User: What chemical problem does a nanobody face on the CsbD-like domain-containing protein from Rhodoferax sp. TH121?

The target is: MKDAARYWALVESNWKQLAGQAKAQWGKFTDEELTAIAGRREQFMGKLQEHYALSTLEVERQMAQWARKASEPWFKKPPEKDTPS

The starting nanobody is: QVQLQESGGGLVQAGGSLRLSCAASGSISDFDYVGWYRQAPGKQRELVAHSFRGLSTIYADSVKGRFTISRDNAKNTVYLQMNSLKPEDTAVYYCNADRMDDNLDVYDYWGQGTQVTVSS

Backbone model:
């Protein structure tokens, strides 16, 4: 497994900005669940499996791919109004 | 090896429309993400839009409501419909597709780019 843990560390560090994108990609999450998860990989994986009929392998694959995309500077774009400069 | 080739760029007046196409040499249904990026001279490449397996779509805030990404899996083609174009949309537009296999290896493909120029 290449780099998946490194990418998820960036997701966890930026969770306030990325939780909305996770909700857009996997629409069964509530805002309350995403807040409680707080970017923790194992808790997010457990909720994905709870909400979706996907194998453990497929859930891990989707999480790793999303975490990779979310780690790229052009993918993770903070809201302009809410970013102090 | 999958090859991506963009077309449909050109010069257009502000307020106009263009439709970009990206033809793939392989099946686009195999990809996790397909999308469009753009780069203006002297700026970093930025996401315009991407689609995750046709299930969800993310747009840059600057293009929401004006641009629409779509795909035609039978033609192995990804489209970007660009309406209400502004001079700040001037850039080289790149098609991108990627997938991750079961071993978590990433396969990432980019087109050569097509120029879009929006005059005032």

Reply: The site is largely helical and rich in glutamine, arginine and lysine. These flexible side chains have polar tips on greasy stems, so a binder must satisfy the tips while covering the stems. Every structure and outcome here is computed, not measured in a laboratory. Numbering is sequential along each chain, not an antibody scheme.

User: With the starting design as the reference, what do Y33E and D101Y do together?

Reply: The binder's Tyr33, in CDR1, hydrogen-bonds to the target's Gln25 and lies against Gln65 and Lys69, while Asp101 in CDR3 only grazes the target's Arg61. The pair is expected to hurt. No reliable pose emerges; losing the ring may matter, but neither substitution is isolated.

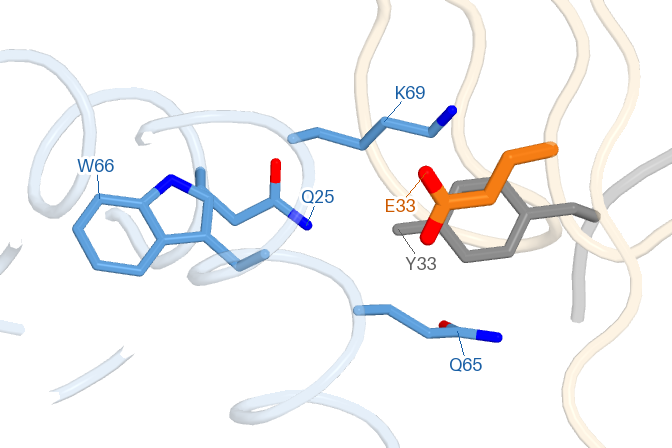
Y33E near the target's Gln25, Gln65, Trp66 and Lys69, with the old side chain gray, the new one orange and target residues blue. In every panel, a dashed line is a polar contact in that particular model; only those that persist from model to model count as bonds in the text.

User: What about D32G with F52A?

Reply: The binder's Asp32 forms a salt bridge with the target's Arg61 and a hydrogen bond with Gln65. Phe52, in CDR2, rests on the target's Gln25 and Gln62. The predicted effect is negative, and the placement is uncertain. Stripping both side chains plausibly removes too much contact.

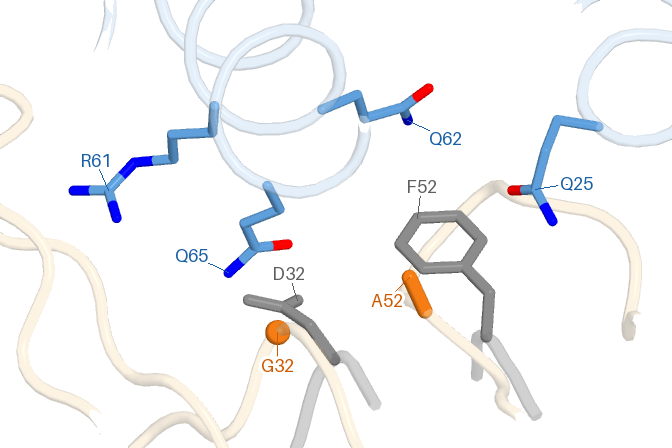
D32G and F52A with the target's Gln25, Arg61, Gln62 and Gln65.

User: And L104I?

Reply: Leu104, in CDR3, touches the target's Met1, Arg61 and Ala64. This is a predicted loss, with no dependable pose. Isoleucine branches closer to the backbone, which may not suit this loop.

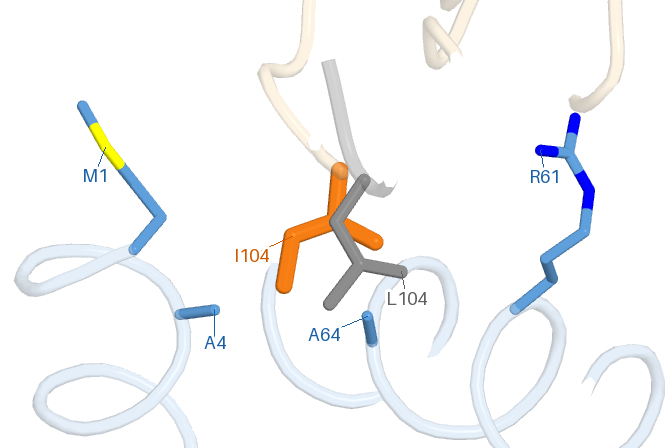
L104I with the target's Met1, Ala4, Arg61 and Ala64.

User: How does S56P fare?

Reply: Ser56, in CDR2, sits against the target's Gln25. Proline is expected to help, and this candidate becomes the reference. Its backbone hydrogen-bonds to Gln25, and the pose shifts so that the binder's Phe52 also reaches Gln65, Trp66 and Lys69. The binder's Asp32 and Tyr33 lose hydrogen bonds, and Leu47 leaves the target's Trp74. Proline may hold the loop in a useful shape.

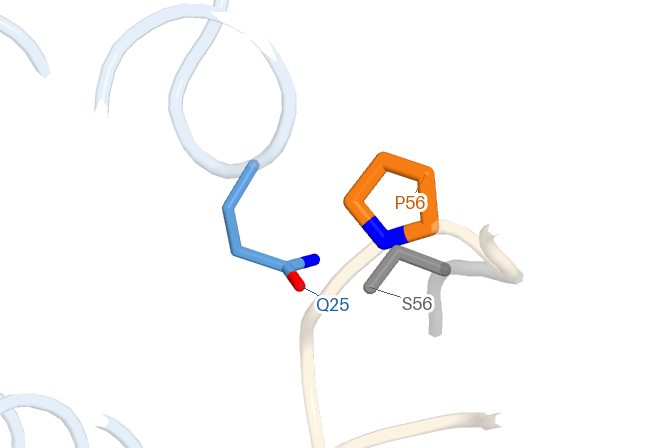
S56P beside the target's Gln25, with the old binder laid onto the new pose.

User: What happens with Y33W?

Reply: Tyr33 now lies against the target's Gln65 and Lys69. The predicted effect is strongly negative. Tryptophan keeps only Lys69, which the binder's Phe52 loses, while the binder's Asp108 settles against Arg68. The larger ring seems to fit poorly in these surroundings.

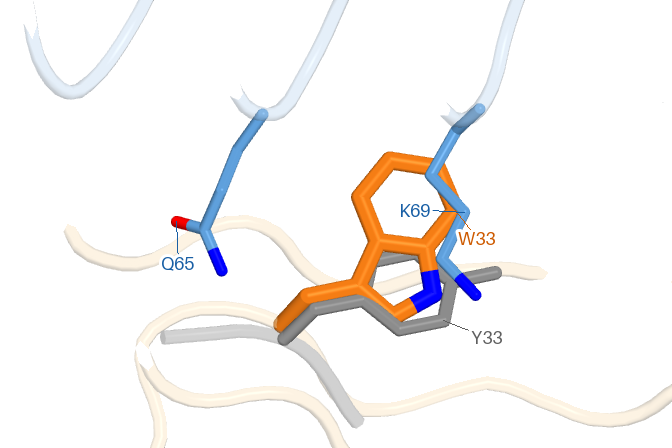
Y33W with the target's Gln65 and Lys69.

User: And L55W?

Reply: Leu55, in CDR2, nestles against the target's Gln25, Trp26 and Gln62. Tryptophan is predicted to diminish binding sharply. No trustworthy pose results, perhaps because the spot needs leucine's particular shape.

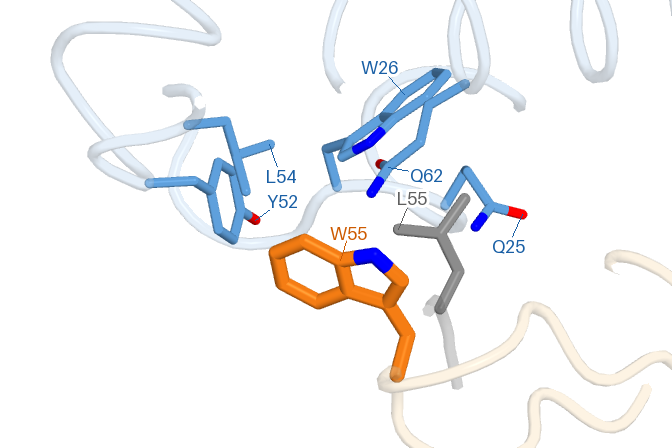
L55W with the target's Gln25, Trp26, Tyr52, Leu54 and Gln62.

User: What does D108S do?

Reply: Asp108, in CDR3, forms salt bridges with the target's Arg68 and Lys69. The substitution is a predicted gain and joins the reference. Serine only brushes those residues, so the contacts do not explain it. Exposed salt bridges can be worth little, since their charges must give up water to pair.

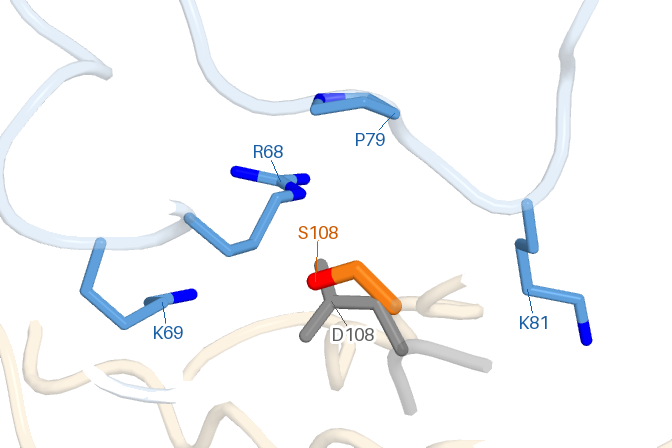
D108S with the target's Arg68, Lys69, Pro79 and Lys81.

User: How about F52W with D102Y?

Reply: Phe52 covers the target's Gln25, Gln65, Trp66 and Lys69, while Asp102 in CDR3 has no consistent partner. Together they are expected to hurt badly. Tryptophan keeps the same neighbors and tyrosine finds none, but the binder's Arg53 loses its backbone hydrogen bond to Gln65.

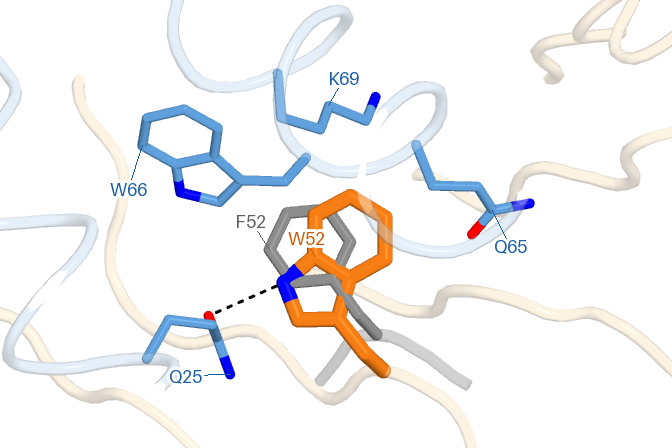
F52W with the target's Gln25, Gln65, Trp66 and Lys69.

User: And F52W alone?

Reply: Starting from the same Phe52 contacts, it is a large predicted loss, so it needs no help from D102Y to do harm. The ring keeps its partners and the binder's Asp32 meets Gln65, but Arg53 again loses its bond and Leu104 leaves the target's Ala64. The extra bulk probably displaces nearby binder residues.

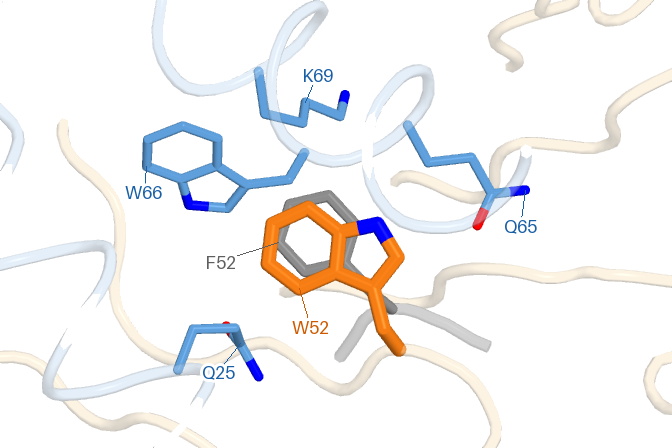
F52W alone, with the target's Gln25, Gln65, Trp66 and Lys69.

User: What comes of V106Y?

Reply: Val106, in CDR3, leans on the target's Arg68. The predicted effect is negative. Tyrosine keeps Arg68 and hydrogen-bonds to the backbone of Gln65, but the binder's Leu104 loses Glu60, Arg61 and Ala64, and its Arg53 nears the like-charged Arg61. The new bond apparently costs too much neighboring packing.

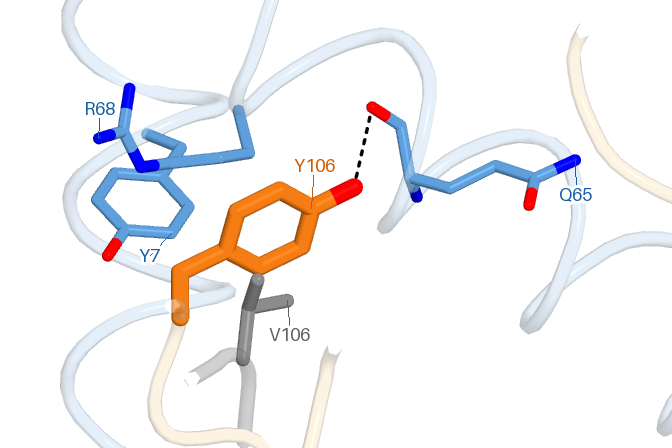
V106Y with the target's Tyr7, Gln65 and Arg68.

User: What about G54D with L55M?

Reply: In CDR2, Gly54 skims the target's Gln62, and Leu55 contacts Gln25, Trp26 and Gln62. This candidate is predicted to diminish binding greatly. Methionine keeps those partners and aspartate finds none; the binder's Asp32 gains contact with Gln65, while Arg53 loses its backbone bond there. The loop may need glycine's flexibility or leucine's shape.

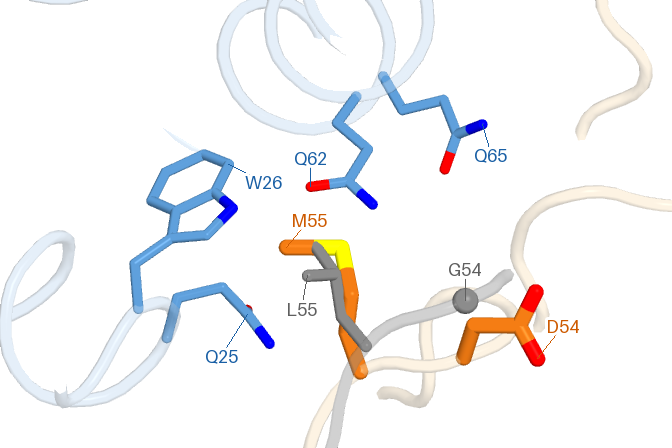
G54D and L55M with the target's Gln25, Trp26, Gln62 and Gln65.

User: And P56K?

Reply: The backbone of Pro56 hydrogen-bonds to the target's Gln25. Lysine is expected to hurt. It keeps that bond, lies against Gln25 and adds a bond to the backbone of Ala24. Since serine also trails proline, rigidity may matter more here than added contacts.

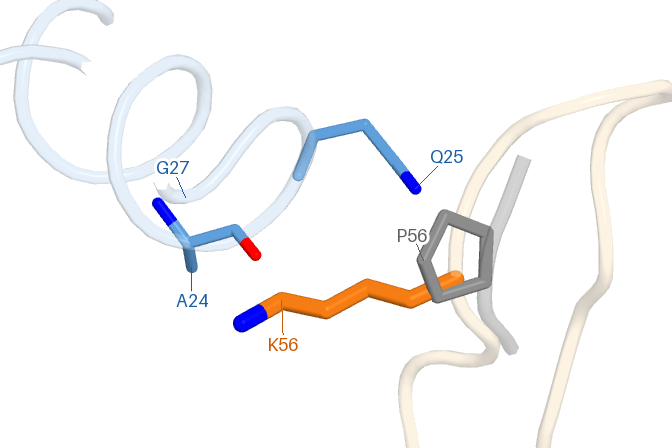
P56K with the target's Ala24, Gln25 and Gly27.

User: What if Y33W and F52W come together?

Reply: Tyr33 touches only the target's Lys69, and Phe52 spans Gln25, Gln65, Trp66 and Lys69. The result is a predicted loss. In a shifted pose, Trp33 adds Gln65, while Trp52 trades Lys69 for Trp26 and Gln62 and hydrogen-bonds to Gln65. The binder's His50 bonds to Gln25, but its Arg53, Leu55 and Leu104 each lose a contact, which may outweigh the additions.

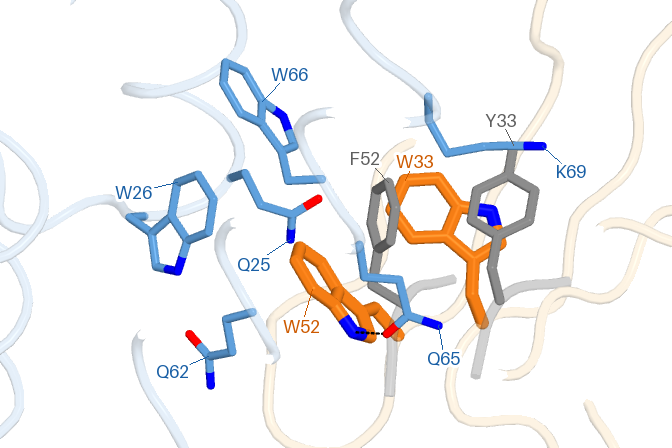
Y33W and F52W with the target's Gln25, Trp26, Gln62, Gln65, Trp66 and Lys69.

User: And Y33W with V106A?

Reply: Tyr33 rests on the target's Lys69, and Val106 on Arg68. The pair is predicted to boost binding, and both enter the reference. The pose shifts: Trp33 contacts Gln65, Lys69 and Phe75, Ala106 keeps Arg68, and the framework's Tyr37 reaches the target's Trp74. The binder's Asp32 swaps its Arg61 salt bridge for a hydrogen bond to Gln65, while Phe52 loses Lys69 and Arg53 its backbone bond. Alanine may allow a pose that accommodates tryptophan, but V106A is not tested alone, and the earlier lone Y33W still had Asp108.

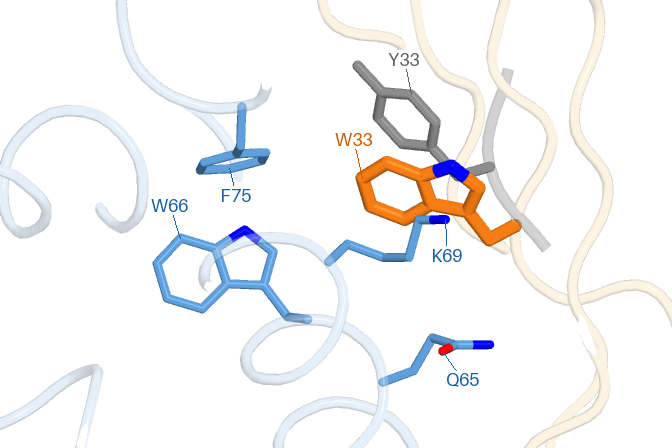
Y33W with the target's Gln65, Trp66, Lys69 and Phe75.

User: How do D32F and I58F fare?

Reply: Asp32 hydrogen-bonds to the target's Gln65, and Ile58 in CDR2 lies against Ala24 and Gln25. The predicted effect is heavily negative, with no credible pose. A lost polar partner or crowding by either ring could be responsible.

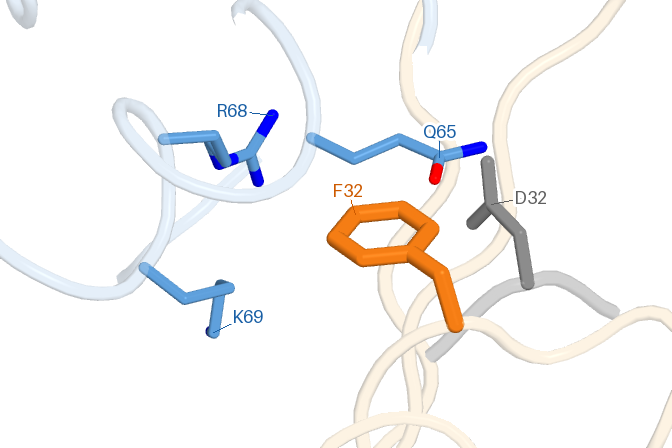
D32F with the target's Gln65, Arg68 and Lys69.

User: What does F52W do in this reference?

Reply: Phe52 now touches the target's Gln25, Gln62, Gln65 and Trp66. Tryptophan is expected to hurt. It adds Trp26, and the binder's Trp33 gains Trp66, but Leu55 loses Gln25 and Gln62, and Asp32 its packing against Gln65. Again the larger ring seems to gain space at its neighbors' expense.

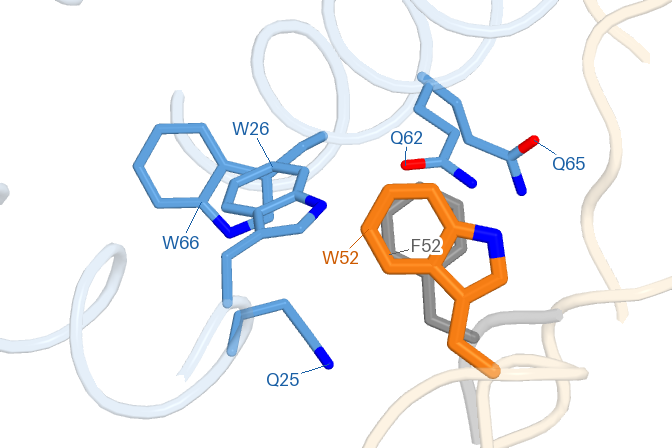
F52W with the target's Gln25, Trp26, Gln62, Gln65 and Trp66.

User: And D30S?

Reply: Asp30, in CDR1, makes no lasting contact with the target. Serine is a predicted loss. It makes none either, but the binder's Asp32 switches from its Gln65 hydrogen bond to an Arg61 salt bridge, Phe52 gains Trp26, and Leu47 loses a backbone bond to the target's Trp74. The effect looks indirect, perhaps through loop shape or charge.

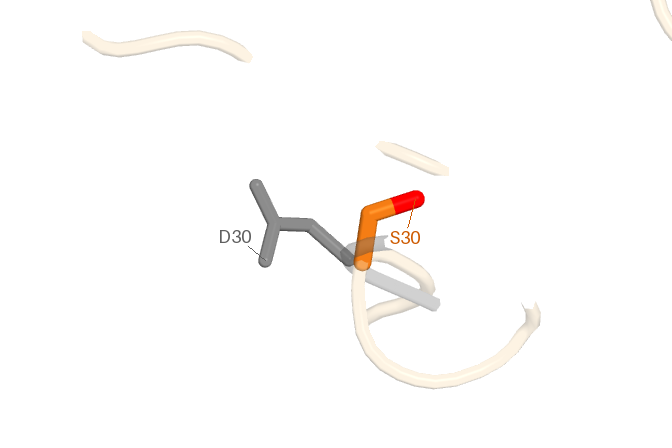
D30S, with no target residue close enough to be drawn.

User: What about W33Q?

Reply: Trp33 lies against the target's Gln65, Lys69 and Phe75. Glutamine is predicted to diminish binding severely, and no convincing pose remains. A flexible polar chain probably cannot replace the ring's broad surface.

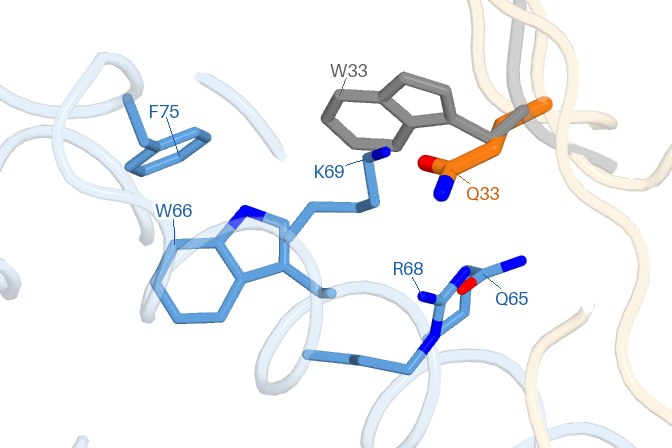
W33Q laid onto the earlier design's pose, with the target's Gln65, Trp66, Arg68, Lys69 and Phe75.

User: And N96Y?

Reply: Asn96, at the base of CDR3, hydrogen-bonds to the target's Lys69. The predicted loss is large, and the pose is unresolved. Tyrosine may be too bulky to preserve that bond.

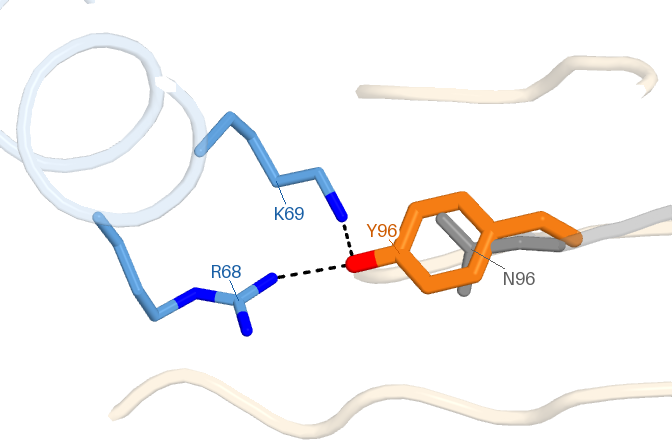
N96Y with the target's Arg68 and Lys69.

User: Which design comes out best?

Reply: The one carrying Y33W, S56P, V106A and D108S. It is a large predicted gain over the start, with moderate confidence in its modelled interface.

Its sequence is: QVQLQESGGGLVQAGGSLRLSCAASGSISDFDWVGWYRQAPGKQRELVAHSFRGLPTIYADSVKGRFTISRDNAKNTVYLQMNSLKPEDTAVYYCNADRMDDNLDAYSYWGQGTQVTVSS

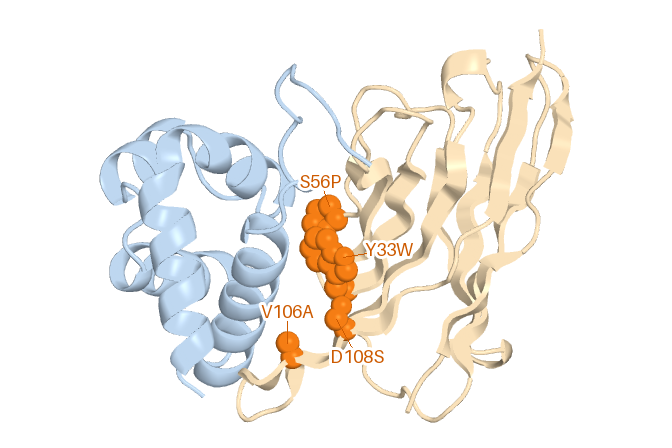
The final complex, with the target pale blue, the binder pale orange and side chains that differ from the start as orange spheres.

User: So what does this target want from a binder?

Reply: The predictions favor closely fitted nonpolar side chains around the target's Gln25, Trp26, Gln62, Gln65 and Trp66, supplied by the binder's Phe52, Leu55 and Ile58, with a rigid Pro56 alongside. They favor an aromatic at binder position 33 over Gln65 and Lys69, though tryptophan helps only in the candidate that also has Ala106.

The best design keeps compact polar partners: the binder's Asp32 for Gln65, Asn96 for Lys69, and Asp98 for Arg68 and Lys69. Another acid at position 108 does less well than serine. The binder's Met100 and Leu104 cover the helix around the target's Arg61, and its framework residues Tyr37, Arg45, Leu47 and Trp110 meet the target's Trp74, although of these only Leu104 is tested.

The predictions disfavor larger rings at binder positions 52, 55, 96 and 106, glutamine at 33, isoleucine at 104 and serine in place of Asp30. On this surface, a new contact is not expected to help if it unseats its neighbors.